The target is a glycerol dehydratase from Eubacteriales Family XIII. Incertae Sedis, possibly a single domain of it: MLISEGSKPAIMIHVNEKFGGENILDQICHGIEEEGIPYEVKVVNGRDHIAMAYEACQTSRLGVGIGITEGYIALHYEKLEAESPLFCISTHEDMEKIRSMGTNGARLVKRMPFKNLRE

The starting binder is a nanobody (VHH) of 123 residues: QVQLQESGGGLVQAGGSLRLSCTASGRTSRIYEVGWFRQAPGKDREFVAAINFIIDYTDNAGSVKGRFTISRDNAKNTVYLQMNSLKPEDTAVYYCAAASTGVSSSPNAYDYWGQGTQVTVSS

Co-folded model of the target and the binder:
Amino acid sequence: MLISEGSKPAIMIHVNEKFGGENILDQICHGIEEEGIPYEVKVVNGRDHIAMAYEACQTSRLGVGIGITEGYIALHYEKLEAESPLFCISTHEDMEKIRSMGTNGARLVKRMPFKNLRE
Amino acid sequence: QVQLQESGGGLVQAGGSLRLSCTASGRTSRIYEVGWFRQAPGKDREFVAAINFIIDYTDNAGSVKGRFTISRDNAKNTVYLQMNSLKPEDTAVYYCAAASTGVSSSPNAYDYWGQGTQVTVSS
Repeated sequence: MLISEGSKPAIMIHVNEKFGGENILDQICHGIEEEGIPYEVKVVNGRDHIAMAYEACQTSRLGVGIGITEGYIALHYEKLEAESPLFCISTHEDMEKIRSMGTNGARLVKRMPFKNLRE
Repeated sequence: QVQLQESGGGLVQAGGSLRLSCTASGRTSRIYEVGWFRQAPGKDREFVAAINFIIDYTDNAGSVKGRFTISRDNAKNTVYLQMNSLKPEDTAVYYCAAASTGVSSSPNAYDYWGQGTQVTVSS
């Protein structure tokens, strides 16, 4: 089914052009998939994970955006101030925490309690 | 940055009620969740209740469900814990804690903690 160039409701994930961490992206996407929420991945020209996440959430029809750089991951929400993402973690965290960033994006959409990223 | 102050603790008879307050000051516009915890002598700090401002939910520990209610007065930057049907087992120092947006790489669930208020329930 072609739902043409109009956007579907989806969490938007922005990754920068030089991002080489496909394992990190896969974990985030799996976290979203397990919660049953649609997402889209777009390569963008940016180096600031917070700004990338903010643009993503402003574009997302679900109001949720994720920005991924070599060093950091930000989860953002359309009603927050641009400089204040909901969650932000290092890409050096263990993979369970990285996956939980995706899970929490989906849980934000569903209005469900977040997984604790700090334990 | 953010300071939390608990109040409303004290001595109460079993079966009675108290209302605890947690008032936030400083950069409070970024707080998205407030939780209440308690610690009895010789025990670990335990979760009591939480209120999340972004997804509009509250949660209570099983041991206080039906007896304690968490609520918020946004105009006063204050979160309340209404404690009804108090038991001697509820005796503890009660702490409020807050999570804020924009804090990155922090290993803790809550970024800011109050100093605590004593609640003592006599039989």

Residues are numbered sequentially along each chain, not by an antibody scheme. All structures and binding effects described here are computed, and none is measured.

The site is a largely hydrophobic surface of strand and loop residues. In the binder's CDR1, R30 hydrogen-bonds to target S84, and Y32 rests on target L86 and F87. In CDR2, I54 meets target Y77, I55 lies against target R111, M112 and F114, and Y57 covers target P113. In CDR3, T101 sits against target L80, S84 and L86, while G102 forms a backbone-to-backbone hydrogen bond with target P85. Each step makes replacements in the template, the best binder so far, and is compared with it.

## Step 1: I55W, G102S, D111E

The variant with I55W, G102S and D111E ranks far lower than the template and is dropped. It cannot be placed reliably on the target. Tryptophan may be too large for the space beside target R111, M112 and F114, or serine may disturb the backbone bond to target P85. Binder D111 has no stable contact to lose, but the effects cannot be separated.

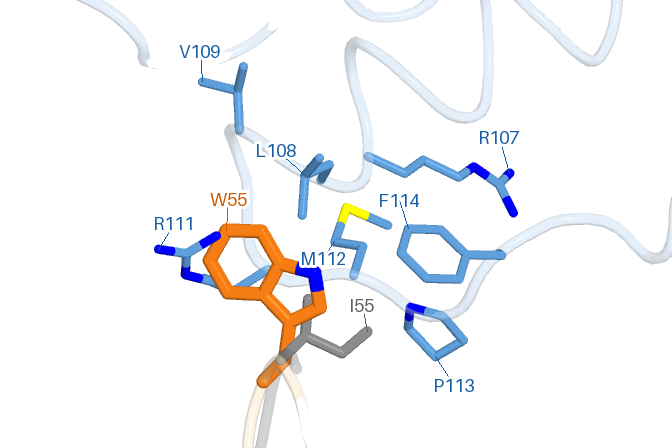
I55W, with the variant laid onto the template's pose, shows the old side chain in gray, the new one in orange and target residues including R111, M112 and F114 in blue. These views use one predicted model apiece and draw its polar contacts as dashes; the text goes by what most predictions agree on, which may be fewer bonds.

## Step 2: V103L, S106T, Y110F

Together, V103L, S106T and Y110F score about level with the template, which stays unchanged. L103 loses the valine's faint contact with target C88, while T106 begins to graze target F87, I89 and K97. F110 sits more firmly against target R118 than the tyrosine does, and binder P107 gains contact with target L117. These conservative replacements shift contacts without a clear predicted benefit.

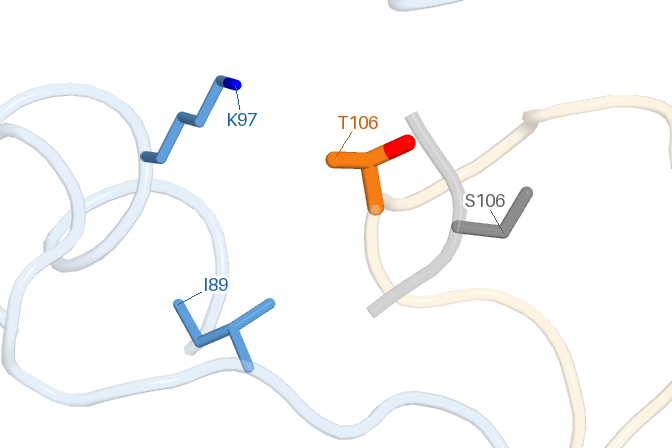
S106T is shown near target I89 and K97, with the old binder laid onto the new pose.

## Step 3: Y110I

Y110I alone is expected to hurt greatly and is not kept. The tyrosine only brushes target R118, yet the isoleucine variant has no dependable binding position, a loss that so light a contact does not explain. Since phenylalanine is tolerated in step 2, an aromatic ring here may support the shape of CDR3.

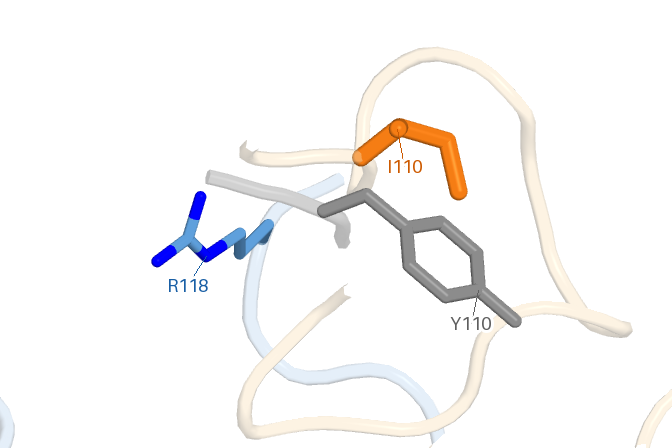
Y110I is shown beside target R118.

## Step 4: A99R, V103P

With A99R and V103P, the design ranks higher and becomes the template. R99 just reaches target R118, where alanine has no lasting contact. P103 keeps the valine's light contact with target C88 and also skims I50, E83 and P85.

New hydrogen bonds appear nearby: binder T101 and the backbone of G102 bond to target S84, and binder S105 bonds to the backbone of target L86. Proline restricts backbone motion and may hold CDR3 in a shape that suits this stretch of the target, although neither replacement is tested alone.

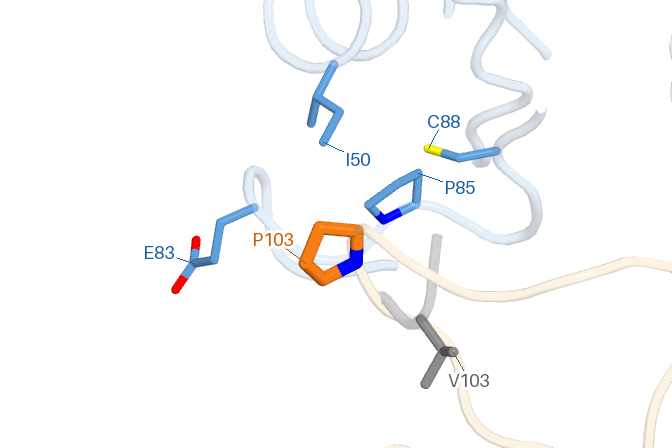
V103P is shown among target I50, E83, P85 and C88, with the old binder laid onto the new pose.

## Step 5: Y57D, G102E

The pair Y57D and G102E scores far below the template and is discarded. The modelled complex is too uncertain to assign contacts. Aspartate removes the ring that covers target P113, and glutamate adds a charged side chain where the binder's backbone bonds to target S84 and P85. Either could account for the decline.

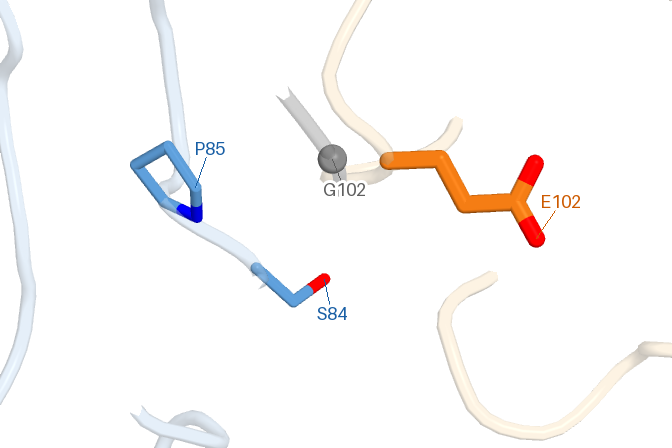
G102E is shown near target S84 and P85, with the variant laid onto the template's pose.

## Step 6: T101V, N108G, A109E

The combination of T101V, N108G and A109E is expected to help, and all three enter the template. V101 keeps the threonine's contacts with target L80, S84 and L86 but cannot make its hydrogen bond to S84. The backbone bond from binder G102 to that serine also disappears. G108 retains only target N116 from the asparagine's glancing contacts with K97, N116 and R118, and position 109 makes no consistent contact before or after.

Valine may suit the neighboring leucines, and glycine may ease a turn in the loop. The contacts alone do not show which replacement is responsible.

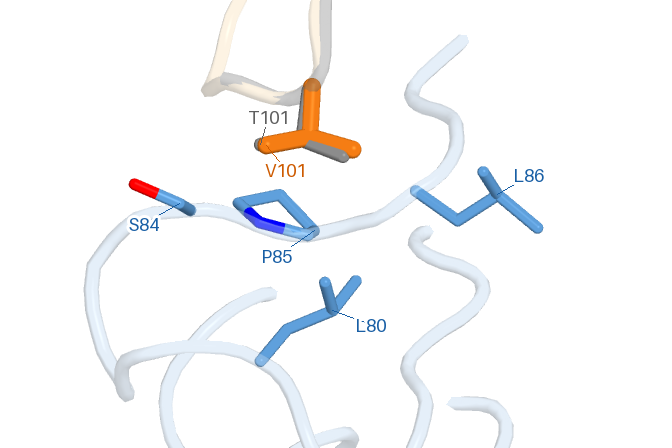
T101V is shown with target L80, S84, P85 and L86.

## Step 7: Y57W, G102D, S106A

Combining Y57W, G102D and S106A gives a much lower rank, so the template stands. No trustworthy arrangement of the complex emerges. The replacements enlarge the ring at target P113, add a charge at the backbone bond to target P85, and trim a serine that grazes target F87 and C88. As in steps 1 and 5, binder G102 is lost, which suggests, without isolating it, that a side chain fits poorly there.

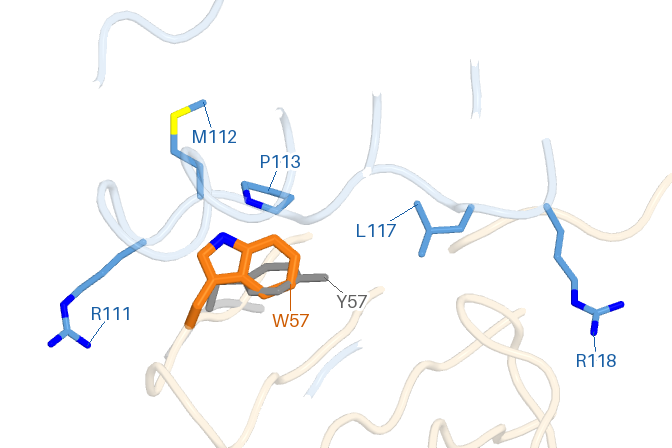
Y57W is shown near target R111, M112, P113, L117 and R118.

## Step 8: Y32R

Y32R scores far below the template and is rejected. The tyrosine lies against target L86, F87 and F114, whereas the arginine variant finds no reliable placement. A flexible, charged side chain is probably a poor partner for this patch of leucine and phenylalanines.

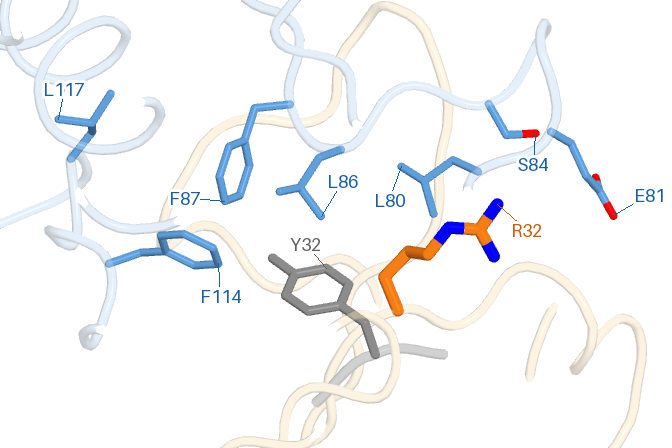
Y32R is shown among target residues including L86, F87 and F114.

## Step 9: V101H

The single replacement V101H scores above the template and is carried forward. Histidine preserves the valine's contacts with target L80 and L86 and adds hydrogen bonds to the side chain and backbone of target S84. The gain belongs to this replacement. A likely reason is that imidazole offers a flat face to the leucines and polar nitrogens to the serine, matching the mixed chemistry of this spot.

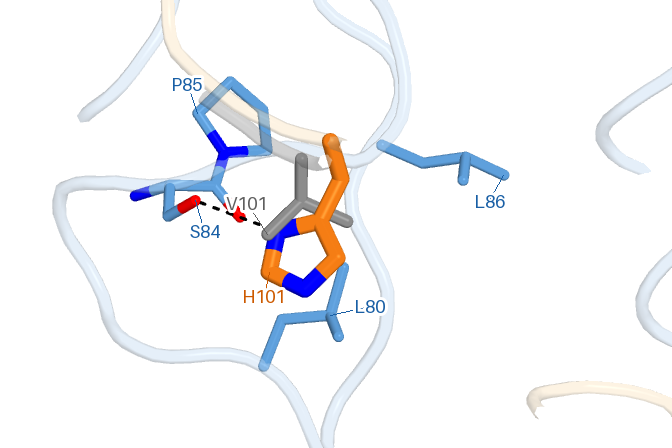
V101H is shown with target L80, S84, P85 and L86.

## Step 10: R30F, N52G, Y57V

R30F, N52G and Y57V together are expected to hurt substantially, and none is retained. F30 loses the arginine's hydrogen bond to target S84 and hardly reaches that residue. G52 gives up a faint contact with target F114. V57 still meets target P113, and binder I54 gains contact with target L80. The lost hydrogen bond is a plausible cause, though a more flexible CDR2 or the smaller side chain at position 57 could contribute.

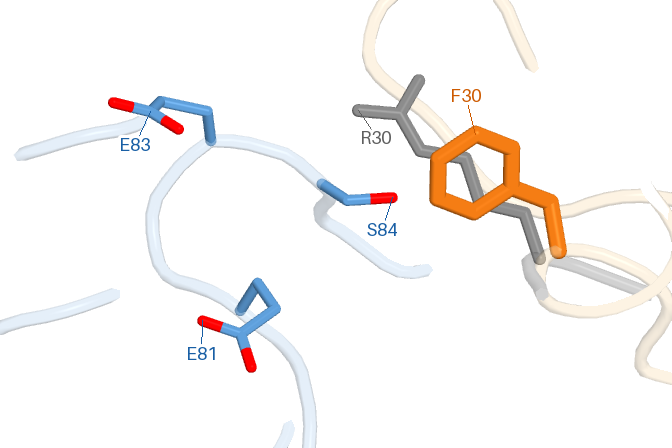
R30F is shown beside target E81, E83 and S84.

## Step 11: N52H, P107L

The design carrying N52H and P107L ranks far lower and is set aside. H52 loses the asparagine's slight contact with target F114. L107 keeps the proline's contacts with target F87, K97 and M101 and extends to I89 and L117, but the backbone of binder G108 no longer bonds to target N116. Proline may set a loop shape that matters more than added hydrophobic contact. Binder N52 also changes in step 10, however, so its loss remains a candidate.

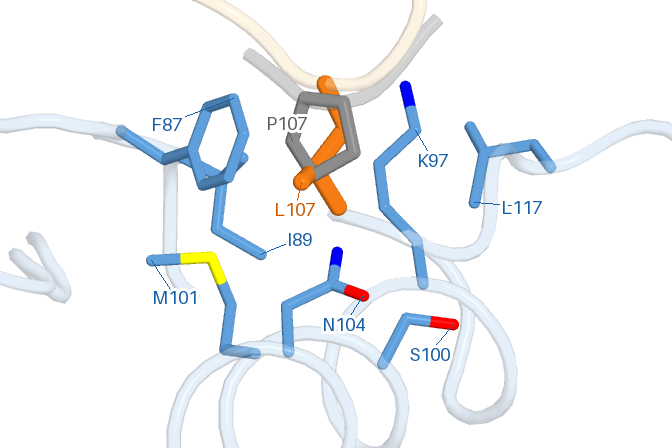
P107L is shown among target residues including F87, I89, K97, M101 and L117.

## Step 12: S105A

S105A leaves the rank essentially unchanged and is not adopted. Alanine loses the serine's hydrogen bond to the backbone of target L86 but keeps the backbone-to-backbone bond with target C88. The hydroxyl therefore appears dispensable, perhaps because the main chain is enough to hold this segment.

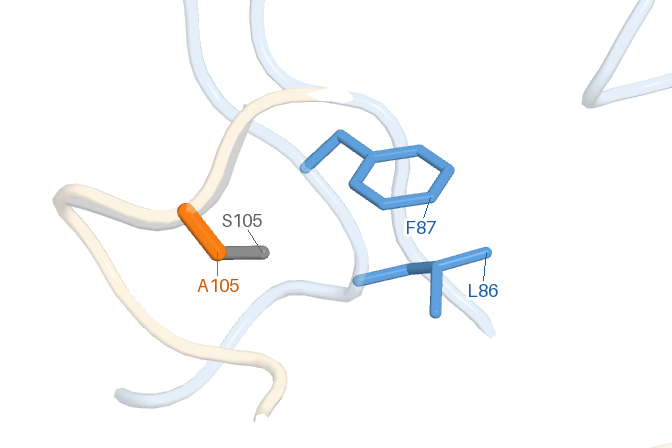
S105A is shown next to target L86 and F87.

## Step 13: Y32F

With Y32F, the design scores far below the template, so tyrosine stays. Phenylalanine contacts the same target residues, L86, F87 and F114, and the differences lie elsewhere. Binder R30 loses its packing against target S84, binder I55 leaves target F114, and binder H101 loses its bond to the backbone of target S84.

New contacts from binder D59 to target P113 and from binder P107 to target I89 evidently do not compensate. The tyrosine hydroxyl may help position the binder, although it shows no hydrogen bond to the target.

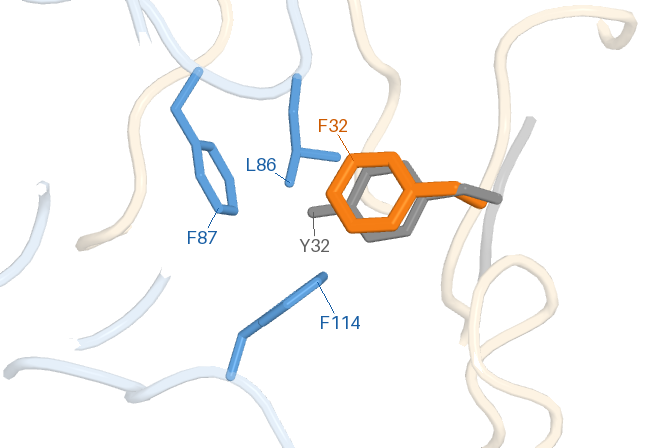
Y32F is shown against target L86, F87 and F114.

## Step 14: Y32M

Y32M ranks lower than the template and is not kept. Methionine holds target L86 and F87 but loses F114. The bonds from binder H101 to the target S84 backbone and from binder G108 to target N116 also go. Meanwhile, binder Y57 gains contact with target M112 and a bond to the target F114 backbone, and binder P107 reaches target I89. These gains may explain why a flexible hydrophobic side chain costs less here than phenylalanine.

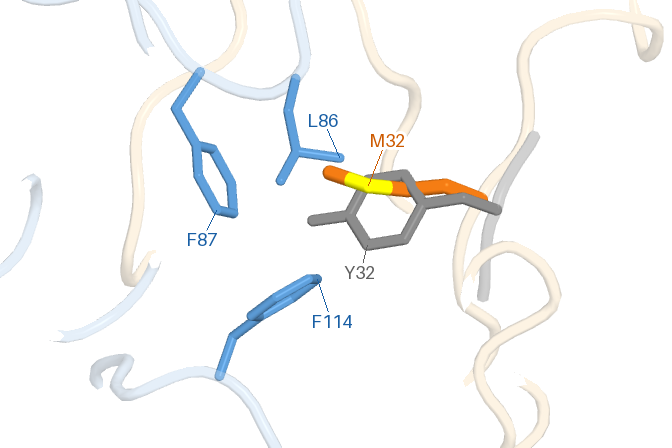
Y32M is shown with target L86, F87 and F114.

## Step 15: Y32D

Y32D is expected to hurt severely, and the template is unchanged. Aspartate loses target F87 and F114 and only grazes L86. Binder H101 no longer hydrogen-bonds to target S84, and binder I55 loses target M112. Binder F47 now meets target R118, binder D59 forms a salt bridge with that arginine, and binder R99 rests on target F87. The pattern suggests that the binder shifts when a short, charged side chain faces the hydrophobic patch.

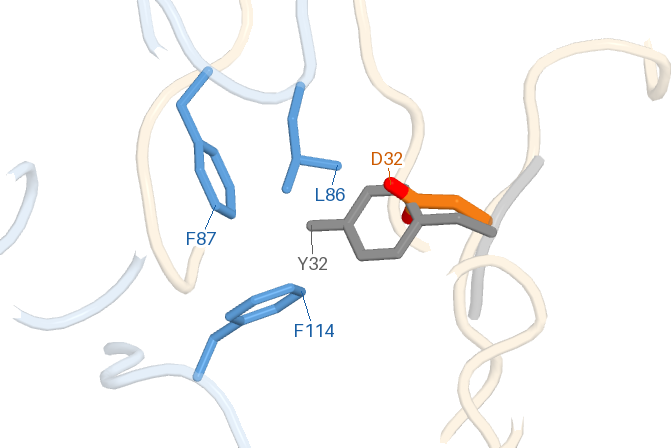
Y32D is shown near target L86, F87 and F114.

## Step 16: Y32W, R99N

Pairing Y32W with R99N gives a far lower rank, and both are dropped. The binder's position becomes uncertain. Tryptophan may be too bulky for the tyrosine's place on target L86, F87 and F114. Binder R99 only brushes target N116 in the template, but an effect of replacing it cannot be excluded.

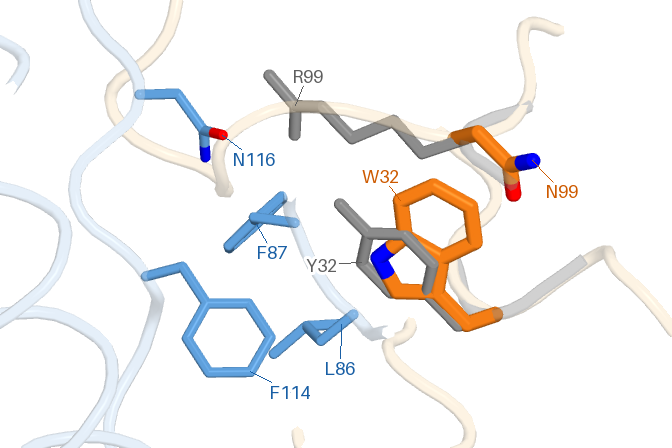
Y32W and R99N are shown with target L86, F87, F114 and N116, with the variant laid onto the template's pose.

## Step 17: G102T, P103A

G102T with P103A scores far below the template and is discarded. The prediction settles on no convincing complex. Threonine puts a branched side chain at the backbone bond to target P85, while alanine removes the rigid ring near target I50, E83, P85 and C88. Either may disrupt a loop shape that the glycine-proline pair supports.

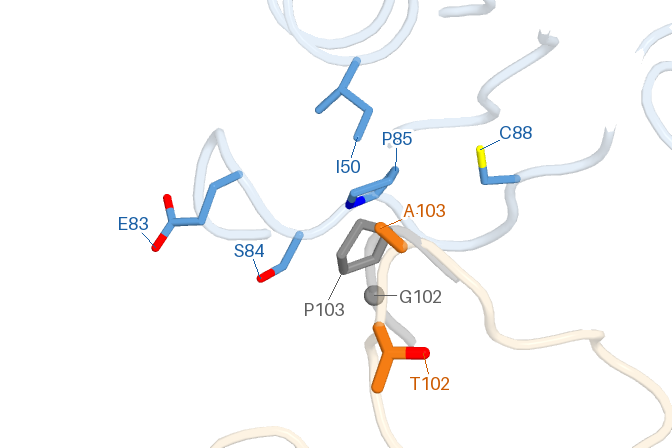
G102T and P103A are shown among target I50, E83, S84, P85 and C88.

## Step 18: G108D

The replacement G108D is expected to hurt, so glycine remains. Aspartate forms a salt bridge with target K97 in place of the glycine's backbone bond to target N116. Binder P107 exchanges target M101 for I89, and binder H101 loses its bond to the target S84 backbone. The new charge pair seems not to repay the disturbance along CDR3.

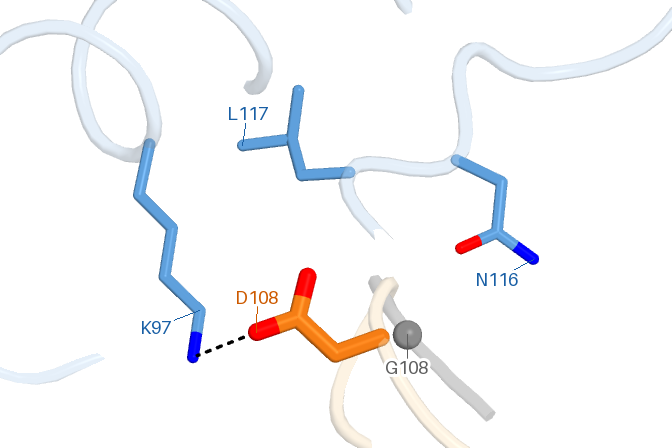
G108D is shown near target K97, N116 and L117.

## The final design

The best design is the template from step 9: QVQLQESGGGLVQAGGSLRLSCTASGRTSRIYEVGWFRQAPGKDREFVAAINFIIDYTDNAGSVKGRFTISRDNAKNTVYLQMNSLKPEDTAVYYCAARSHGPSSSPGEYDYWGQGTQVTVSS

It carries A99R, T101H (by way of valine), V103P, N108G and A109E, all in CDR3. It ranks far higher than the starting binder, and its interface is predicted with confidence.

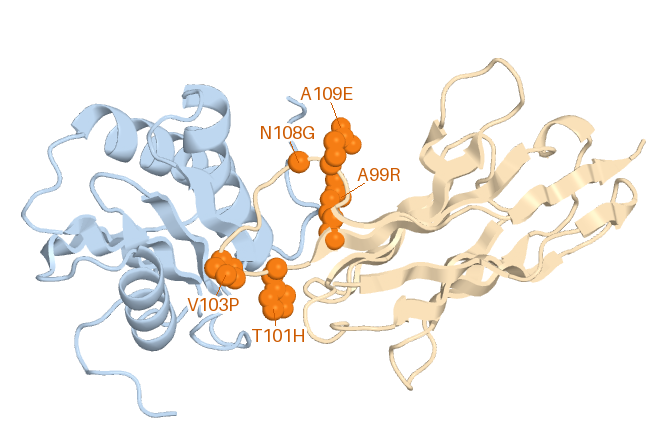
The whole final complex is shown with the target in pale blue, the binder in pale orange and the side chains that differ from the start as orange spheres.

## What the target wants from a binder

The predictions favor coverage of the hydrophobic surface combined with hydrogen bonds along target S84 to C88. At binder position 32, facing target L86, F87 and F114, tyrosine is preferred over every alternative tried. At position 101, histidine is favored, with a ring that meets target L80 and L86 while bonding to S84. Binder R30 engages the same serine. In CDR2, I54, I55 and Y57 supply nonpolar surface against target Y77, L108 and R111 to F114, although neither they nor R30 are varied alone.

Elsewhere in CDR3, backbone shape appears to matter most. The favored loop has G102 bonded to target P85, proline at 103, P107 against target F87, K97 and M101, and G108 bonded to target N116. Position 105 pairs its backbone with target C88 as either serine or alanine, and position 110 seems to need an aromatic ring.

The predictions argue against charge at binder position 32, aspartate at 108 and isoleucine at 110. Every variant with a side chain at 102 also ranks far lower, though each carries other replacements. An added salt bridge or wider hydrophobic contact is not favored in the variants where it accompanies the loss of the final design's CDR3 hydrogen bonds to target S84 or N116.